Biochemist: The target is a DUF1033 family protein from Planomicrobium sp. YIM 101495: MYEVIYMKADYEPWWQFDGWEEEVIERCEFADLAAATAHFDNLRKQYTQKYPKVAAKDGKFLAFWSHDEKEYCEACEENLQMYHGLFIMNNGNVEKCF

The starting binder is a nanobody: QVQLQESGGGLVQAGGSLRLSCAVSGSDFRILISGWYRQAPGKQREFVASISRRGRTNYRDSVKGRFTISRDNAKNTVYLQMNSLKPEDTAVYYCNAVVGLGGNPHELYVYWGQGTQVTVSS

Predicted starting complex, target first:
Amino acid sequence: MYEVIYMKADYEPWWQFDGWEEEVIERCEFADLAAATAHFDNLRKQYTQKYPKVAAKDGKFLAFWSHDEKEYCEACEENLQMYHGLFIMNNGNVEKCF
Amino acid sequence: QVQLQESGGGLVQAGGSLRLSCAVSGSDFRILISGWYRQAPGKQREFVASISRRGRTNYRDSVKGRFTISRDNAKNTVYLQMNSLKPEDTAVYYCNAVVGLGGNPHELYVYWGQGTQVTVSS
């Protein structure tokens, strides 16, 4: 079972900090990797058009952002950069998809 | 512009504890994300633990429950408390930090320390 994960957090998705699952906005399930990859590629195209900044890690993760999108952290007493993260999971493992 | 200095390494018997410190110094910076990595002789450097600006943490499975990463933002210092140490934890431990400089939140830099030796005898 493959899942395409879209998350939004104050860190890039490749850090996989404890509790990252709570930052997930959308989770789409697919029976095979090809279908999951097609959905992932569709989201990548949409987010590339929407966000001016992108970074990739390990052929597994994408992060998209705009420097205007920040959220205040009271404990930090500062605004933190928000990131839109994309990756594919299979049974708790992140798939290499590019 | 930013320097990292590890300390707290040494020789300890199996089952013992050590606390590593990573002091970050420089001018007009803040630590966004920091982590600990280790490298044993003849092996590749491997992830041990990381901590976010808000204090979210992540650990290598083999150290989860035994090691605790923490940070003191006022002192610009990141810690690794290592309990229940095993011979396989023997390595040079490195800290790194993703740092924002000045008032420019868009430019991030990664700095590494020089490492501190941890040796766990059986």

Where do they meet?

Structural biologist: Numbering each chain sequentially, the binder's CDR1 and CDR2 lie against the target's Trp15 and Phe17. Binder arginines pair with target Asp10, Glu23 and Glu78, while CDR3 reaches target His67. All structures and effects on binding here are computed predictions, not measurements. Each mutant is compared with the parent sequence, meaning the best design so far.

Biochemist: Binder Ile51, in CDR2, only grazes target Phe17. What does I51V do?

Structural biologist: Predicted binding is unchanged, and the parent sequence stays. Valine grazes the ring too, so the missing methyl group probably contributes little.

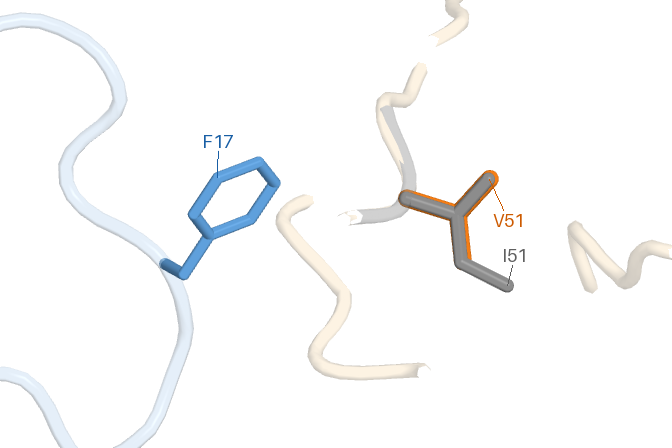
I51V beside target Phe17, with the old side chain gray, the new one orange and target residues blue. These views use one predicted model apiece and draw its polar contacts as dashes; some don't hold up in repeat predictions, and the text doesn't count them.

Biochemist: Asn58 in CDR2 hydrogen-bonds to the target backbone at Trp15 and Gln16, and rests against Gln16 and Phe17. What about N58A?

Structural biologist: This mutant outperforms in silico and becomes the parent sequence. Alanine keeps only the Phe17 contact, while binder Arg56 gains one with target Tyr11. A small side chain may let the surfaces settle together, outweighing the lost hydrogen bonds.

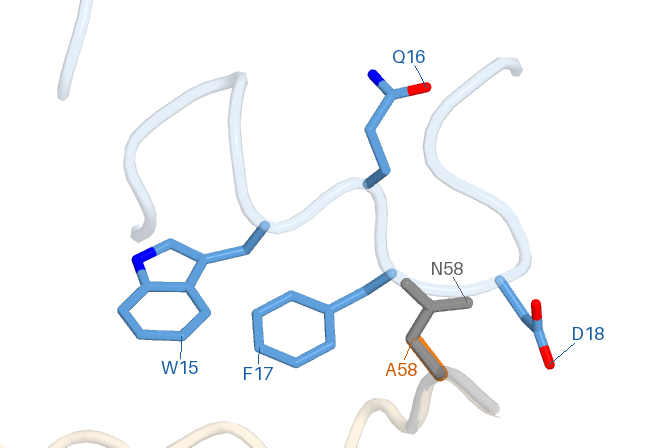
N58A with target Trp15, Gln16, Phe17 and Asp18.

Biochemist: In CDR3, Leu108 just brushes target Glu12 and Tyr83. How does L108R fare?

Structural biologist: It is predicted to boost binding and is carried forward. Arginine forms a salt bridge with Glu12 and a hydrogen bond to Tyr83, although binder Arg56 loses its Tyr11 contact. The long, charged side chain seems to engage polar groups that leucine cannot use.

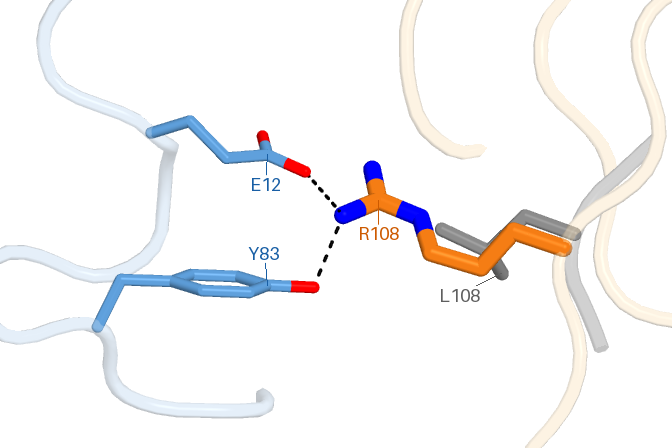
L108R with target Glu12 and Tyr83.

Biochemist: In CDR2, Ser50 lies against target Trp15 and Ser52 against target Phe17. Suppose we combine S50L and S52R?

Structural biologist: That is a large predicted loss, with no reliable binding pose. Extra bulk may crowd the aromatic rings, but this mutant cannot separate the two edits.

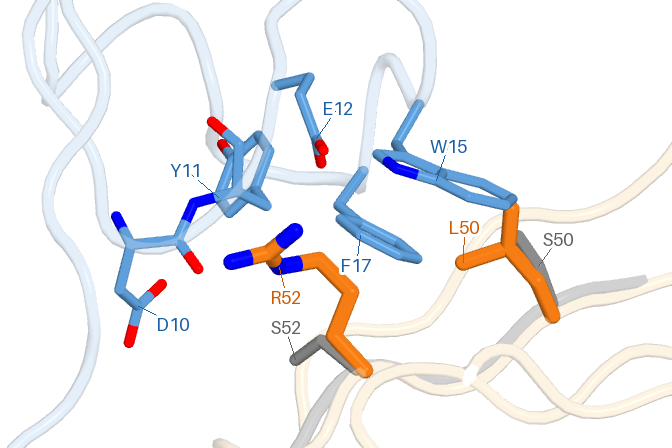
S50L and S52R laid onto the parent's pose, with target Asp10, Tyr11, Glu12, Trp15 and Phe17.

Biochemist: Binder Ser52 and Arg56 both touch target Phe17, and Arg56 also pairs with Glu23. What of S52T with R56S?

Structural biologist: The mutant is far inferior by the score, and its placement on the target is uncertain. The added methyl group, the removed arginine or both could be responsible.

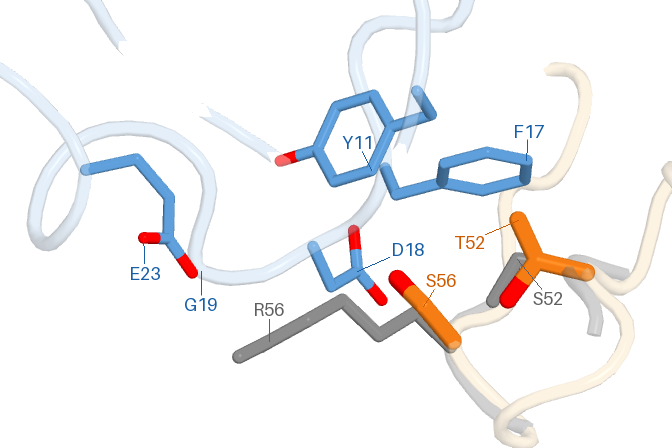
S52T and R56S laid onto the parent's pose, with target Tyr11, Phe17, Asp18, Gly19 and Glu23.

Biochemist: And S52Y, putting a ring where the serine meets target Phe17?

Structural biologist: Predicted binding is sharply reduced, and the binder shifts. Tyrosine leaves Phe17, hydrogen-bonding to target Asp10 and lying against Asp10 and Tyr11. Binder Arg53 swaps its salt bridge from target Glu78 to Asp10, Arg54 loses its own to Asp10, and Ile33 comes off target Trp15. The ring apparently cannot fit the original arrangement, and its new contacts do not compensate.

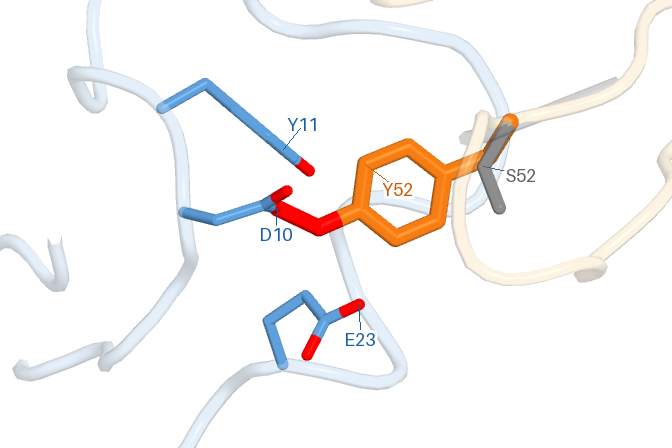
S52Y with target Asp10, Tyr11 and Glu23, the old binder laid onto the new pose.

Biochemist: Arg53 in CDR2 makes a salt bridge with target Glu78 and touches Leu80. What if R53E reverses the charge?

Structural biologist: The mutant is level by the score and is not kept. Glutamate retains the Leu80 contact without the bridge. Meanwhile binder Arg30 hydrogen-bonds to the backbone of target Asn79, and binder Pro105 meets target Lys70. Either the bridge is worth little or these contacts offset its loss.

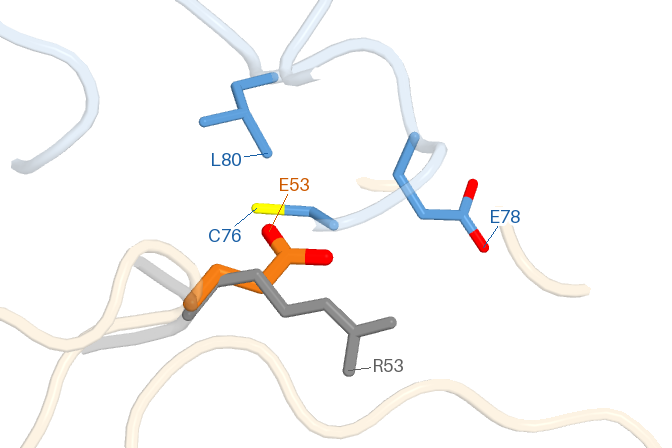
R53E with target Cys76, Glu78 and Leu80.

Biochemist: Ile33 in CDR1 sits against both target Trp15 and Phe17. What happens with I33K?

Structural biologist: It underperforms badly in silico, and no trustworthy pose emerges. Isoleucine gives those rings a nonpolar partner, whereas lysine would probably bury a charge there.

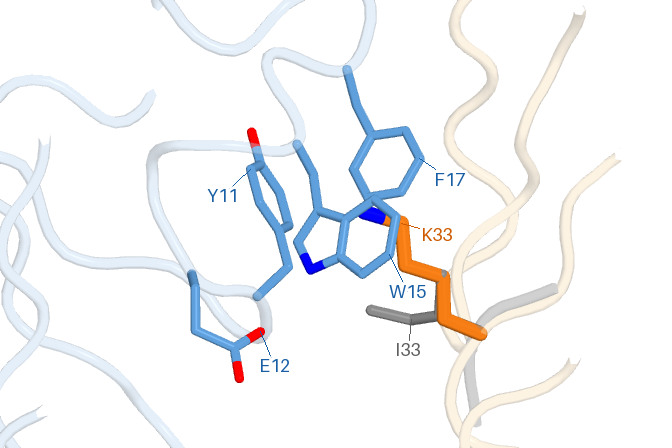
I33K laid onto the parent's pose, with target Tyr11, Glu12, Trp15 and Phe17.

Biochemist: Back to binder Arg56, with its contact to target Phe17 and salt bridge to Glu23. What does R56Y give?

Structural biologist: Neither a predicted gain nor a loss, so arginine stays. Tyrosine gives up the bridge and lies against target Tyr11 and Phe17, which suggests the charge is dispensable.

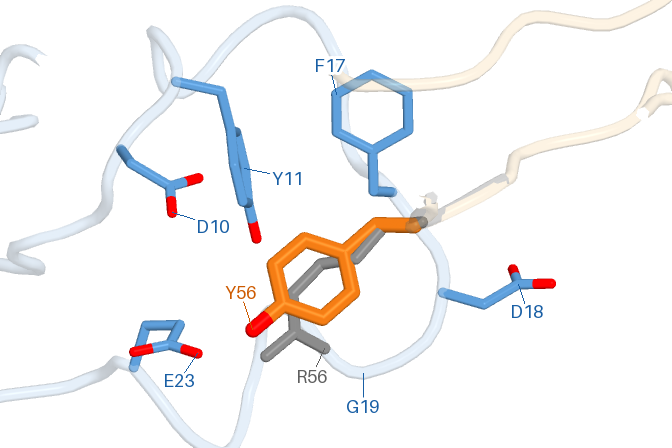
R56Y with target Asp10, Tyr11, Phe17, Asp18, Gly19 and Glu23.

Biochemist: How about S50E, where the binder's serine touches target Trp15?

Structural biologist: It is predicted to diminish binding. Glutamate reaches Phe17 as well as Trp15, but a carboxylate beside aromatic rings likely gives up water without finding a charged partner.

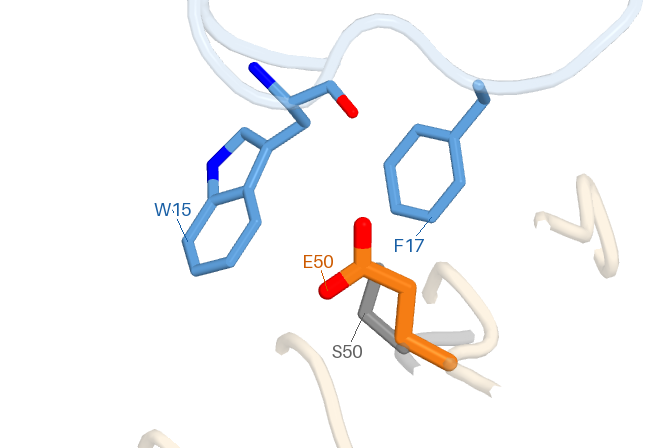
S50E with target Trp15 and Phe17.

Biochemist: What about S52T alone, at the serine facing target Phe17?

Structural biologist: The predicted loss is large. Threonine still touches Phe17, and binder Arg53 loses target Leu80, which hardly explains so big a drop. Perhaps even one added methyl group is too much here. This edit could by itself account for the loss seen when it is paired with R56S.

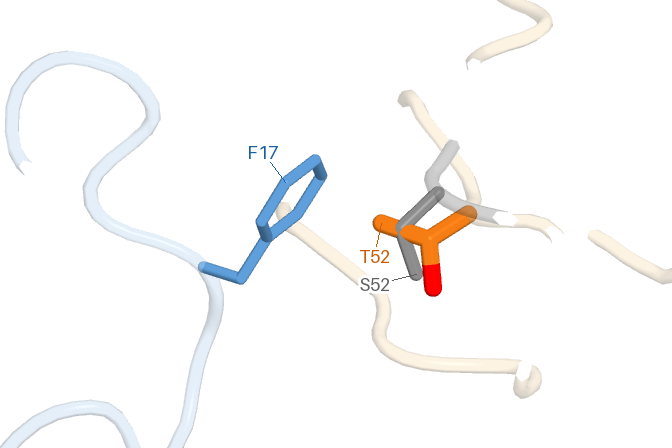
S52T beside target Phe17.

Biochemist: R56A trims the arginine that reaches target Phe17 and Glu23. What follows?

Structural biologist: Predicted binding holds steady, and the parent sequence stands. Alanine still touches Phe17. Since tyrosine and alanine both serve, neither the length nor the Glu23 bridge appears necessary.

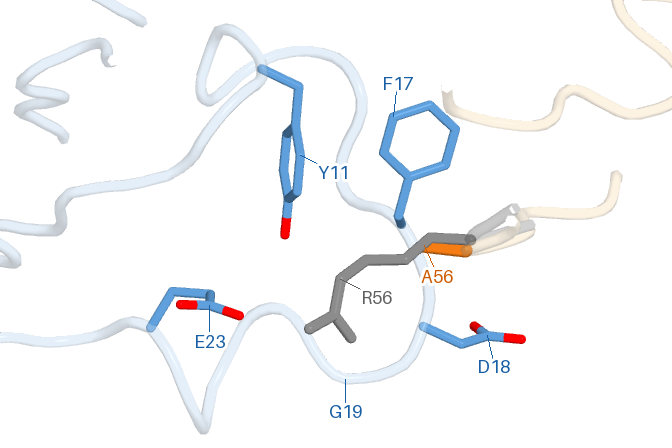
R56A with target Tyr11, Phe17, Asp18, Gly19 and Glu23.

Biochemist: And S52R on its own, again replacing the serine against target Phe17?

Structural biologist: It is predicted to diminish binding greatly, leaving no dependable pose. Threonine, tyrosine and arginine differ chemically but are all larger than serine, so space is the likely limit. S52R thus causes a large loss without S50L, whose own effect remains unknown.

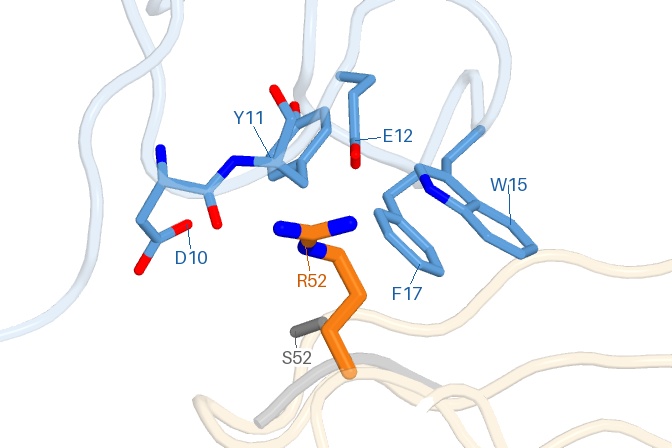
S52R laid onto the parent's pose, with target Asp10, Tyr11, Glu12, Trp15 and Phe17.

Biochemist: Arg54 in CDR2 pairs with target Asp10 and leans on Cys73. What does R54K change?

Structural biologist: The two perform alike in silico, so arginine remains. Lysine touches target Asp10, Cys73 and Leu80 without a salt bridge, and binder Arg53 loses Leu80. Another long, positive side chain seems to fill the space adequately.

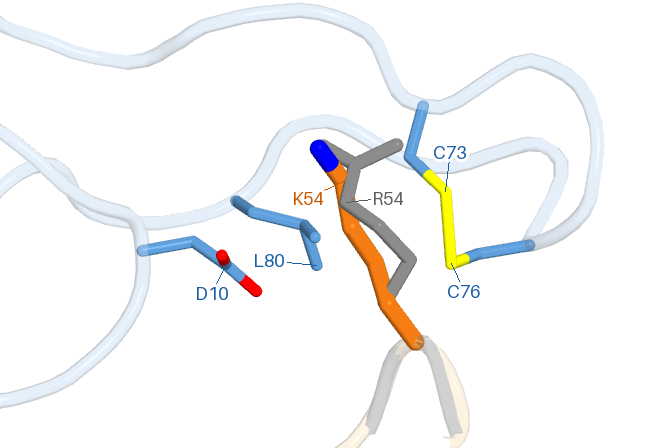
R54K with target Asp10, Cys73, Cys76 and Leu80.

Biochemist: Binder Arg53 bridges to target Glu78 and touches Leu80, while His106 in CDR3 rests on target His67 and hydrogen-bonds to it. What about R53I with H106D?

Structural biologist: This mutant is superior by the score and becomes the parent sequence. Isoleucine lies against target Cys76, Glu78 and Leu80. Aspartate keeps both interactions with His67 and adds a salt bridge to target Lys70. Nonpolar packing and the new charge pair could each help, but neither edit is tested alone.

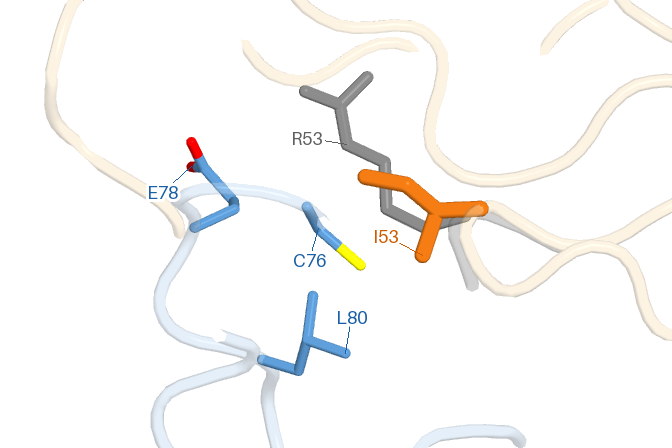
R53I with target Cys76, Glu78 and Leu80.

Biochemist: Binder Ala58 touches target Phe17. How does A58M do?

Structural biologist: It underperforms by a wide margin in silico. Methionine touches target Gln16 as well as Phe17, much as asparagine does at the start. Alanine beats both, suggesting that longer side chains hold the surfaces apart.

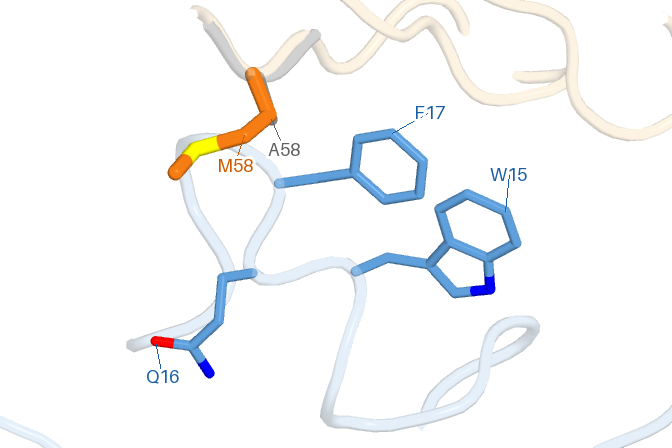
A58M with target Trp15, Gln16 and Phe17.

Biochemist: Arg30 in CDR1 lies along target Glu78 and forms a salt bridge with it. Arg54 pairs with target Asp10 and touches Cys73 and Leu80. What do R30I and R54K do together?

Structural biologist: Predicted binding is essentially unchanged, and neither edit is kept. Isoleucine touches Glu78 without the bridge. Lysine loses Leu80 but keeps Cys73, and this time it does pair with Asp10. Given the earlier neutral R54K mutant, the Arg30 bridge probably matters little.

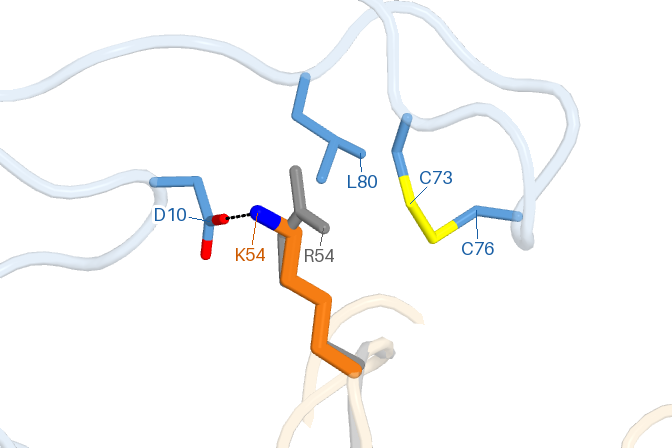
R54K with target Asp10, Cys73, Cys76 and Leu80.

Biochemist: Gly102 in CDR3 has no lasting contact with the target. What is the effect of G102P?

Structural biologist: It ties by the score, so glycine stays. Proline makes no stable contact either, and any stiffening of the loop brings no evident benefit.

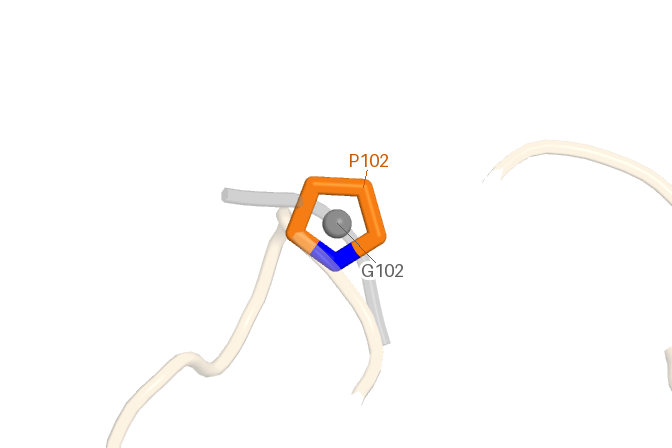
G102P, with no target residue close enough to be drawn.

Biochemist: Which design is best overall?

Structural biologist: The one carrying R53I, N58A, H106D and L108R. It is far superior to the start by the score, and its interface is predicted with confidence: QVQLQESGGGLVQAGGSLRLSCAVSGSDFRILISGWYRQAPGKQREFVASISIRGRTAYRDSVKGRFTISRDNAKNTVYLQMNSLKPEDTAVYYCNAVVGLGGNPDERYVYWGQGTQVTVSS

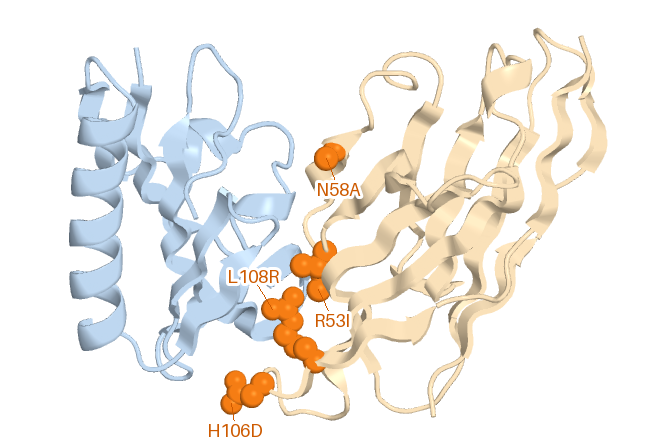
The final complex, with the target pale blue, the binder pale orange and side chains that differ from the start as orange spheres.

Biochemist: So what does this target want from a binder?

Structural biologist: The predictions favor a close fit against target Trp15 and Phe17, using nonpolar Ile33 and small Ser50, Ser52 and Ala58 on the binder. Beside that core, binder Thr57 makes a backbone hydrogen bond with target Asp18. Further out, they favor Arg108 against target Glu12 and Tyr83. They also favor, as a pair, Ile53 by target Cys76 and Leu80 and Asp106 by target His67 and Lys70.

Binder position 54 accepts arginine or lysine near target Asp10, while the salt bridges from positions 30 and 56 look optional. The predictions argue against lysine at 33, glutamate at 50, and extra bulk at 52 or 58, even when a larger side chain touches more of the target.